Target, acyl carrier protein from Actinomycetes: MTTKTTIEARVKKIVAEKLELTREVNPLAEIIVDLGADDLTMAEIIAALEEEFSLEIPEGDAKRIRTTNDAITYVEMRVPR

Starting antibody Fv, each chain numbered sequentially: VH: EVQLVQSGAEVKKPGSSVKVSCKASGGTFRGHLVSWVRQAPGQGLEWMGVIAFNLGLANYAQKFQGRVTITADESTSTAYMELSSLRSEDTAVYYCARNMYGSTSLIFEYWGQGTLVTVSS VL: NFMLTQPHSVSESPGKTVTISCTRSSGSIGDNTVQWYQQRPGSAPTTVIYENDKRPSGVPDRFSGSIDSSSNSASLTISGLKTEDEADYYCQSSVFSGKAAVFGGGTKLTVL

In silico complex, binder last:
Amino acid sequence: MTTKTTIEARVKKIVAEKLELTREVNPLAEIIVDLGADDLTMAEIIAALEEEFSLEIPEGDAKRIRTTNDAITYVEMRVPR
Amino acid sequence: EVQLVQSGAEVKKPGSSVKVSCKASGGTFRGHLVSWVRQAPGQGLEWMGVIAFNLGLANYAQKFQGRVTITADESTSTAYMELSSLRSEDTAVYYCARNMYGSTSLIFEYWGQGTLVTVSS
Amino acid sequence: NFMLTQPHSVSESPGKTVTISCTRSSGSIGDNTVQWYQQRPGSAPTTVIYENDKRPSGVPDRFSGSIDSSSNSASLTISGLKTEDEADYYCQSSVFSGKAAVFGGGTKLTVL
Repeated sequence: MTTKTTIEARVKKIVAEKLELTREVNPLAEIIVDLGADDLTMAEIIAALEEEFSLEIPEGDAKRIRTTNDAITYVEMRVPR
Repeated sequence: EVQLVQSGAEVKKPGSSVKVSCKASGGTFRGHLVSWVRQAPGQGLEWMGVIAFNLGLANYAQKFQGRVTITADESTSTAYMELSSLRSEDTAVYYCARNMYGSTSLIFEYWGQGTLVTVSS
Repeated sequence: NFMLTQPHSVSESPGKTVTISCTRSSGSIGDNTVQWYQQRPGSAPTTVIYENDKRPSGVPDRFSGSIDSSSNSASLTISGLKTEDEADYYCQSSVFSGKAAVFGGGTKLTVL
């Protein structure tokens, strides 16, 4: 049976949808520099993460989220046990 | 190739604080979790907490919640662990470890050399 | 949440095979991956097995890991024992939620 984290898959889907990507994103690629997002798209990704996971992501935290891996890690650490 | 180099041994009095550093060389902490684990003399390994290096976001073992602070400095590739209100029971070797990238599990891939902290009056 | 229990010590002769057990007290051993660390006296631990049965680069294939759901345990097996394998061995699992680790109490391996 394939082990798959629900959080990882949900975050990757949000990032791919907002960037209009049709293939799996490299989680180490920088969302702006490598994947071509602008500031508006990044803000949309952050807002979608807040909605999907019922989180508030302060601007100071959001500025540190540069890759899909950063987003996955952030959500995994903020979601209640 | 990756080496985690920790600060030197410390002798502390009860009630004081200690701050141990852990610097990556030959590699990076970027994209990794960094954990702190301690080992009292003759005892086993005890996990203290972890930080997402890029994010500055930390989780702590319940036992240490309120006494431990783990921080990261990206500019120097250094993680820090500060333990306050020291007691004799805190005498231990303190290890940092870089957790494996890409895992939702804490897998301790590389370990620092350890820092002996002795708490005595 | 749960405990990982290891035998305090094991011993075996050079060239032989030893197995070190790691039993989980509650929940299923398969719910979380198991890692194994080797610690020689005076040294930091090093990883010999991760994700139940995988070896890091540089770890000899005579080190193997497994899990057994019927006994709710993990095992580290070392074949072709060498005197340099004499060390303390720790199993470890993670709690997914909250990013926390649980270590076993450790096993001292003596190579006679």

Every structure here is predicted, and every binding outcome is inferred from those structures rather than measured.

## Candidate 1: light-chain Ala100

Problem: What is the expected affinity change for the light-chain Ala100→Lys variant?

Solution: None to speak of. Neither alanine nor lysine keeps a contact with the target from this CDR-L3 position, so the added charge appears to have no partner. The starting design remains the best so far.

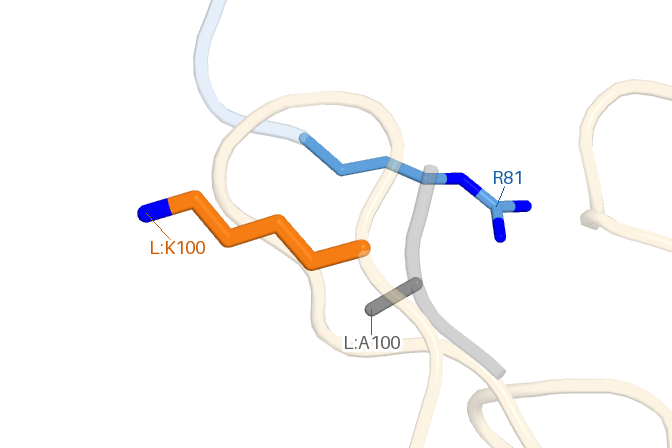
Light-chain Ala100→Lys with target Arg81, showing the old side chain in gray, the new one in orange and the target in blue. Here and below, any dashes link polar atoms that lie close in one sampled model; the discussion ignores those that don't recur across predictions.

## Candidate 2: heavy-chain Asn54

Problem: After heavy-chain Asn54→Gln, is the binder predicted to attach better than before?

Solution: No, about as before. In CDR-H2, asparagine hydrogen-bonds to target Asp70, while the longer glutamine bonds to target Arg64 through backbone groups. One polar attachment seems to compensate for the other, and Asn54 stays.

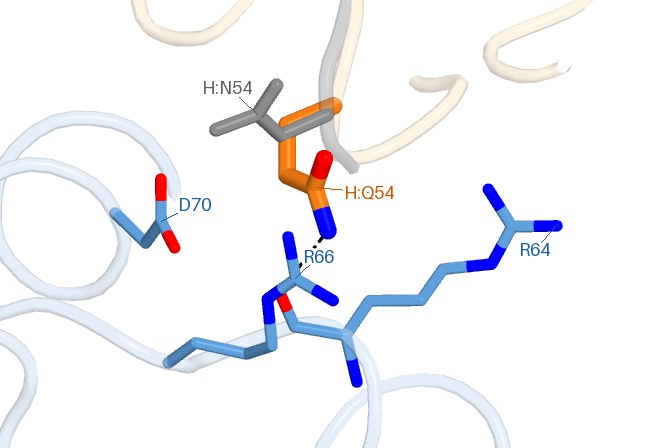
Heavy-chain Asn54→Gln with target Arg64, Arg66 and Asp70.

## Candidate 3: heavy-chain Leu55

Problem: In the computational model, does heavy-chain Leu55→Arg tighten or loosen the complex?

Solution: It loosens it greatly. This CDR-H2 leucine nestles against target Arg64, Ile65, Thr73 and Tyr74, and with arginine the binder cannot be placed reliably. A long, charged side chain probably suits this partly nonpolar patch poorly. Leucine stays.

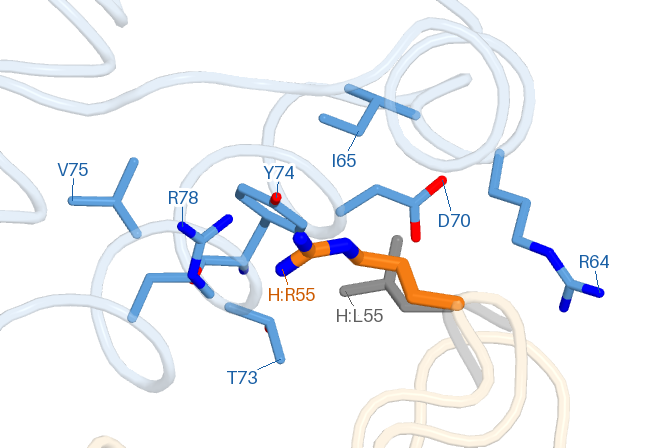
Heavy-chain Leu55→Arg, laid onto the earlier design's pose, with target residues including Arg64, Ile65, Thr73 and Tyr74.

## Candidate 4: light-chain Gly98

Problem: What does light-chain Gly98→Pro do to the predicted affinity?

Solution: Nothing meaningful. Glycine in CDR-L3 only grazes target Arg81, and proline holds no lasting contact. Proline restricts the backbone, but that brings no evident benefit here, and the edit is dropped.

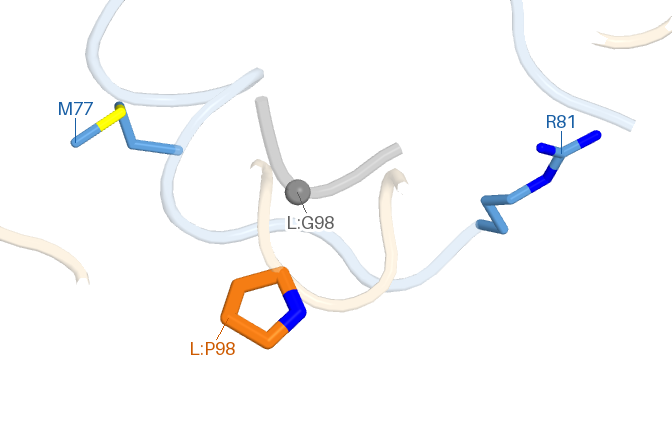
Light-chain Gly98→Pro with target Met77 and Arg81.

## Candidate 5: heavy-chain Leu57

Problem: What affinity change is expected from heavy-chain Leu57→Trp?

Solution: A decrease. Leucine in CDR-H2 lies against target Tyr74, Met77 and Arg78, whereas the tryptophan variant has no dependable predicted arrangement. Both residues are hydrophobic, so the likely difficulty is fitting a broad, rigid ring into the same space. Leu57 is retained.

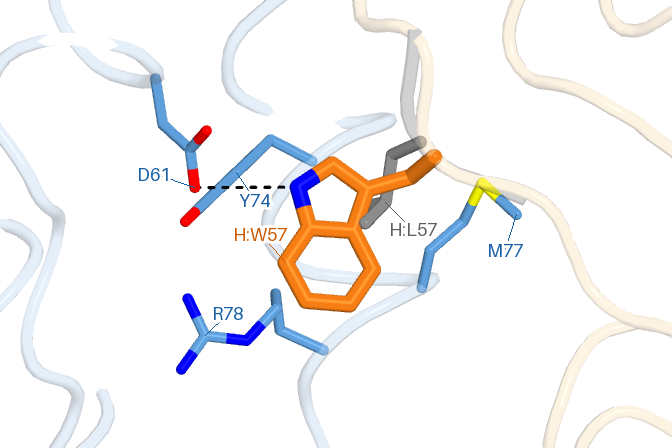
Heavy-chain Leu57→Trp with target Asp61, Tyr74, Met77 and Arg78.

## Candidate 6: heavy-chain Ala58

Problem: Should we expect better attachment after heavy-chain Ala58→Ser?

Solution: No, much the same. Either small residue merely brushes target Met77 from CDR-H2, and serine's hydroxyl gains no hydrogen bond to the target. Alanine stays.

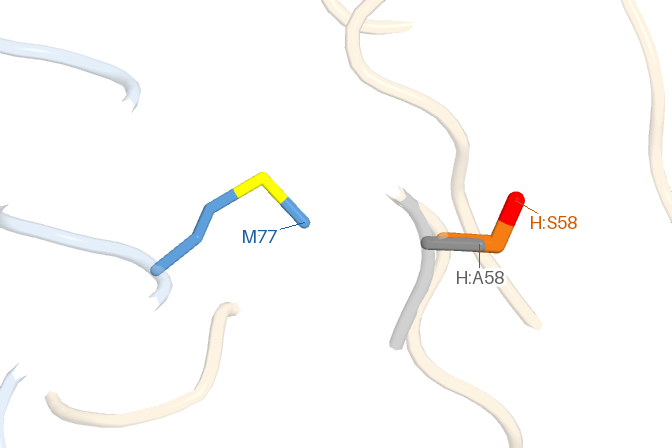
Heavy-chain Ala58→Ser with target Met77.

## Candidate 7: heavy-chain Leu55

Problem: Does heavy-chain Leu55→Ser tighten or loosen the modelled complex?

Solution: It loosens it sharply. Leucine's fit against target Arg64, Ile65, Thr73 and Tyr74 gives way to an uncertain placement of the binder. Since small, neutral serine and large, charged arginine both fare badly, the shared cause is probably the loss of leucine's nonpolar surface. The edit is discarded.

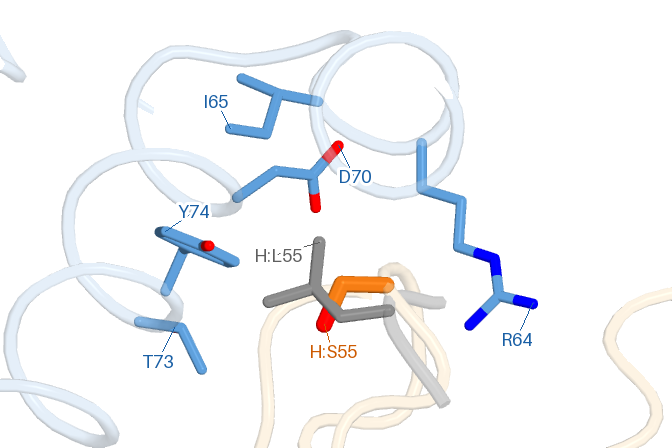
Heavy-chain Leu55→Ser with target Arg64, Ile65, Asp70, Thr73 and Tyr74.

## Candidate 8: heavy-chain Ala52

Problem: What does heavy-chain Ala52→Glu do to the computed affinity?

Solution: It lowers it a great deal. This CDR-H2 alanine makes only glancing contact with target Thr73 and Met77, yet glutamate leaves the complex without a trustworthy structure. There may be too little room for a larger residue, or too little water for a charged one. A light contact does not always mark a free position, and Ala52 stays.

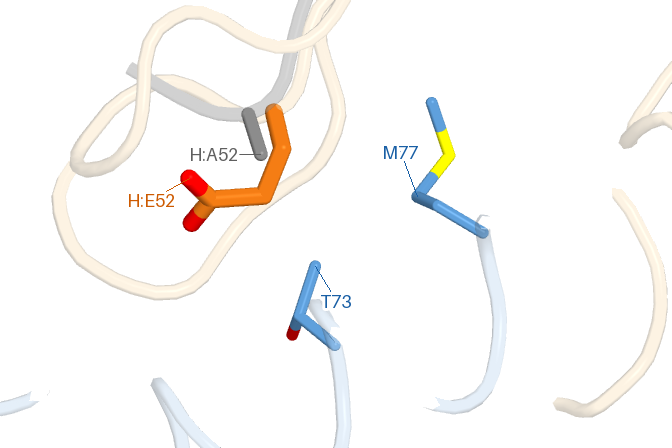
Heavy-chain Ala52→Glu with target Thr73 and Met77.

## Candidate 9: heavy-chain Tyr101

Problem: How is affinity expected to change with heavy-chain Tyr101→Trp?

Solution: Hardly at all. Tyrosine in CDR-H3 rests on target Leu28 and Asn69. Tryptophan keeps those contacts, reaches target Pro27 and hydrogen-bonds to Asn69. The contacts do not explain why this brings no gain, and tyrosine is kept.

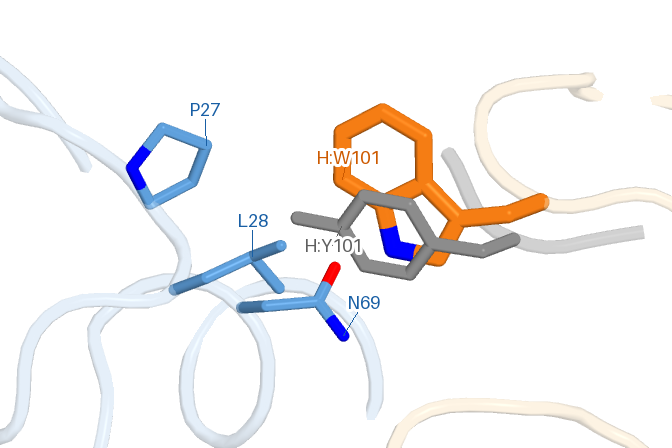
Heavy-chain Tyr101→Trp with target Pro27, Leu28 and Asn69.

## Candidate 10: heavy-chain Thr104

Problem: With heavy-chain Thr104→Lys, does the modelled binder attach better?

Solution: No, about as before. Threonine in CDR-H3 skims target Thr5 and Glu76. Lysine could in principle pair with that glutamate, but it settles on no target residue. Thr104 remains.

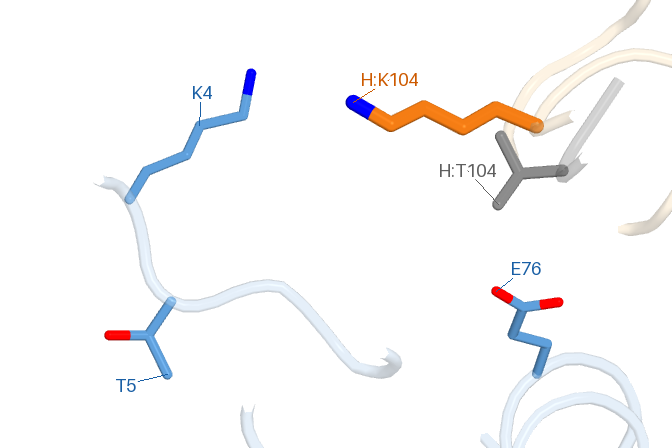
Heavy-chain Thr104→Lys with target Lys4, Thr5 and Glu76.

## Candidate 11: light-chain Gly98

Problem: In the model, does light-chain Gly98→Gln tighten or loosen the complex?

Solution: Neither to any real degree. Glycine's faint contact with target Arg81 goes, and glutamine finds no regular partner. Elsewhere, heavy-chain Asn54 comes to lean on target Asp70, without an overall gain. The edit is not carried forward.

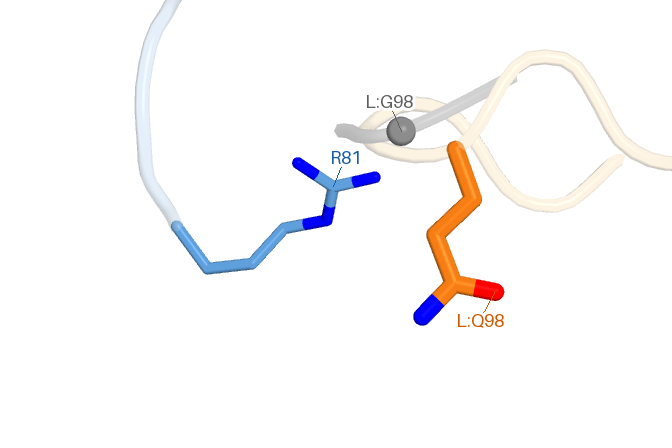
Light-chain Gly98→Gln with target Arg81.

## Candidate 12: heavy-chain Leu55

Problem: What does heavy-chain Leu55→Thr do to the predicted affinity?

Solution: It lowers it steeply, and the binder's position again becomes uncertain. Threonine is branched, but it is shorter and more polar than leucine, and presumably cannot cover target Arg64, Ile65, Thr73 and Tyr74 in the same way. Leucine keeps its place.

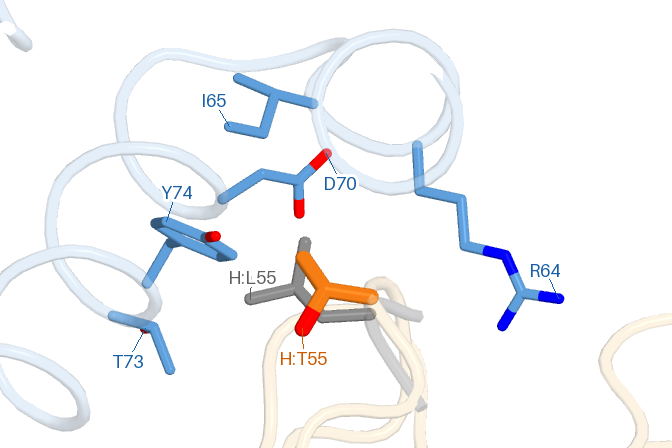
Heavy-chain Leu55→Thr with target Arg64, Ile65, Asp70, Thr73 and Tyr74.

## Candidate 13: heavy-chain Asn59

Problem: What is the expected affinity change for heavy-chain Asn59→Val?

Solution: Essentially none. A nonpolar residue might suit target Met77, but valine, like asparagine, only just reaches it from this CDR-H2 position. The contact may be too slight for the chemistry to matter, and Asn59 stays.

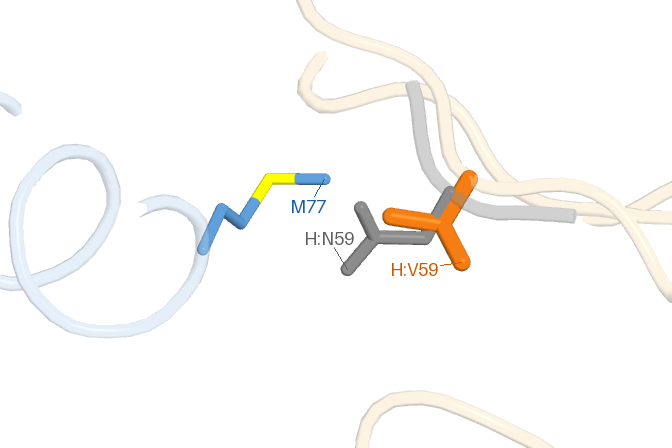
Heavy-chain Asn59→Val with target Met77.

## Candidate 14: heavy-chain Leu57

Problem: Is the binder predicted to hold the target better after heavy-chain Leu57→Val?

Solution: No, about equally well. Valine keeps leucine's contacts with target Tyr74 and Met77 and gives up Arg78, which therefore looks dispensable. This position seems to accept a smaller aliphatic residue more readily than bulky tryptophan. With nothing gained, leucine stays.

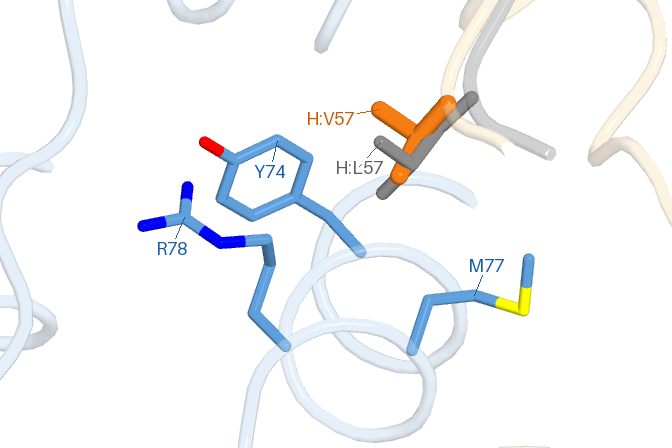
Heavy-chain Leu57→Val with target Tyr74, Met77 and Arg78.

## Candidate 15: heavy-chain Arg30

Problem: Does heavy-chain Arg30→His tighten or loosen the computed complex?

Solution: Neither; it is about unchanged. Arginine in CDR-H1 sits near target Arg66, another positive charge, and histidine touches that residue only lightly. Any relief from repulsion seems small or offset, and the starting design is still the best so far.

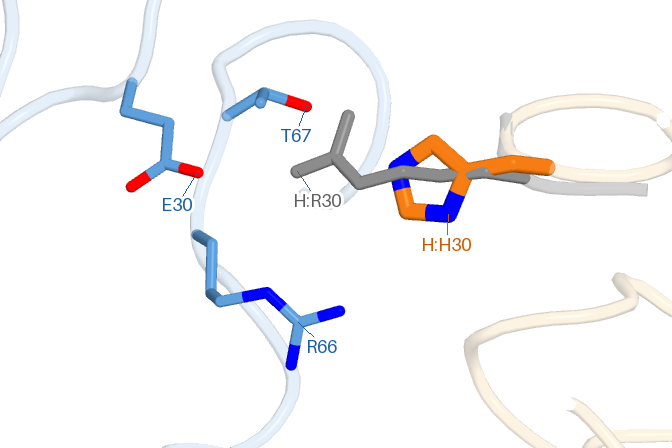
Heavy-chain Arg30→His with target Glu30, Arg66 and Thr67.

## Candidate 16: light-chain Ser94

Problem: What does light-chain Ser94→Glu do to the predicted affinity?

Solution: It raises it greatly. Serine in CDR-L3 has no consistent contact with the target, while glutamate just reaches target Lys4. Opposite charges may help, but so slight a contact hardly explains the size of the gain.

The binder also shifts on the target. Heavy-chain Gly102 gains a backbone hydrogen bond to target Asn69, and heavy-chain Thr104 now hydrogen-bonds to target Lys4 and rests against Asn69. In exchange, target Asn69 loses its bond to the backbone of heavy-chain Gly31 and its packing with heavy-chain Tyr101, and heavy-chain framework Glu74 loses its salt bridge to target Arg66. The benefit plausibly comes from this reseating as a whole. The edit is kept, making this the best design so far.

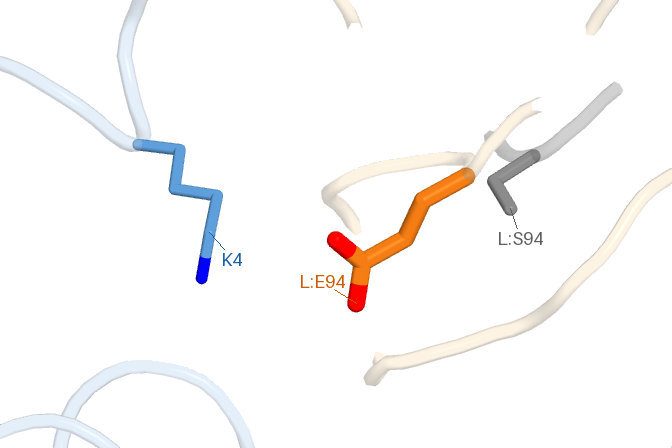
Light-chain Ser94→Glu with target Lys4.

## Candidate 17: heavy-chain Gly31

Problem: With light-chain Glu94 in place, what affinity change is expected from heavy-chain Gly31→Asn?

Solution: An increase. In the shifted arrangement, this CDR-H1 glycine has no persistent target contact, whereas asparagine supplies a side chain that lies against target Leu28. Elsewhere, heavy-chain Asn54 settles against target Asp70, heavy-chain Asn59 meets target Met77 more fully, and the backbones of light-chain Gly98 and target Glu76 form a hydrogen bond. The gain may reflect both the local contact and a closer overall fit. The edit is carried forward.

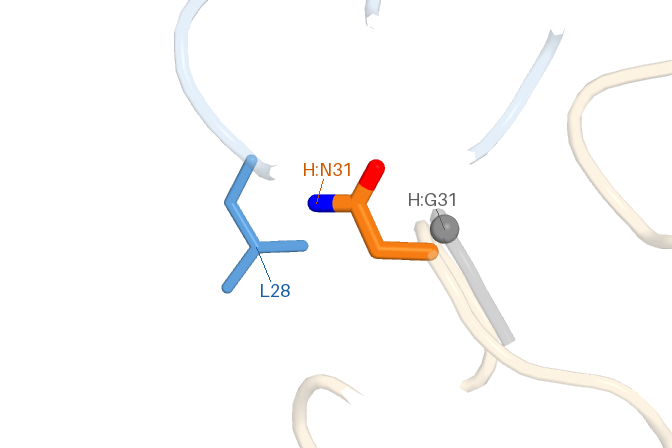
Heavy-chain Gly31→Asn with target Leu28.

## What the target wants

The best design overall carries light-chain Ser94→Glu/heavy-chain Gly31→Asn. It is predicted to bind far better than the start, and its interface is modelled with confidence.

Final sequence: VH: EVQLVQSGAEVKKPGSSVKVSCKASGGTFRNHLVSWVRQAPGQGLEWMGVIAFNLGLANYAQKFQGRVTITADESTSTAYMELSSLRSEDTAVYYCARNMYGSTSLIFEYWGQGTLVTVSS VL: NFMLTQPHSVSESPGKTVTISCTRSSGSIGDNTVQWYQQRPGSAPTTVIYENDKRPSGVPDRFSGSIDSSSNSASLTISGLKTEDEADYYCQSEVFSGKAAVFGGGTKLTVL

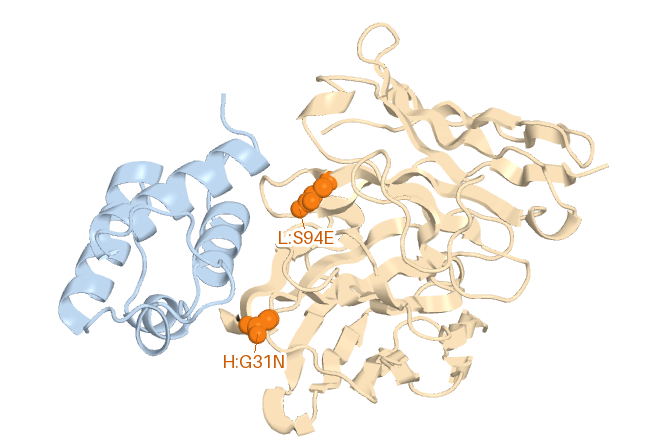
The whole final complex, with the target in pale blue, the binder in pale orange and the side chains that differ from the start as orange spheres.

The predictions favor aliphatic side chains in CDR-H2 against the target helix bearing Thr73, Tyr74 and Met77. Heavy-chain position 55 prefers leucine, which also covers target Arg64 and Ile65, and position 57 accepts leucine or valine. Nearby, heavy-chain position 52 does well with a small alanine, while position 54 takes either asparagine or glutamine as a hydrogen-bonding residue.

Around that core, they favor glutamate at light-chain position 94, even though it ends up near the like charge of target Glu76. With it in place, they favor asparagine at heavy-chain position 31, which joins the aromatic heavy-chain Tyr101 on target Leu28.

In the final model, heavy-chain Thr104 hydrogen-bonds to target Lys4 and Glu8, the heavy-chain Gly102 backbone bonds to target Asn69, and heavy-chain Arg30 forms a salt bridge with target Glu30. Light-chain Phe96 covers the target's N-terminal stretch, and light-chain Lys99 pairs with target Glu76. The worth of these contacts is less certain, because none of these binder positions is varied after the shift.

The predictions argue against charged or small polar residues at heavy-chain position 55, glutamate at heavy-chain position 52 and a bulky ring at heavy-chain position 57. They favor preserving the close, nonpolar fit of CDR-H2 and judging edits around it by how the whole binder sits.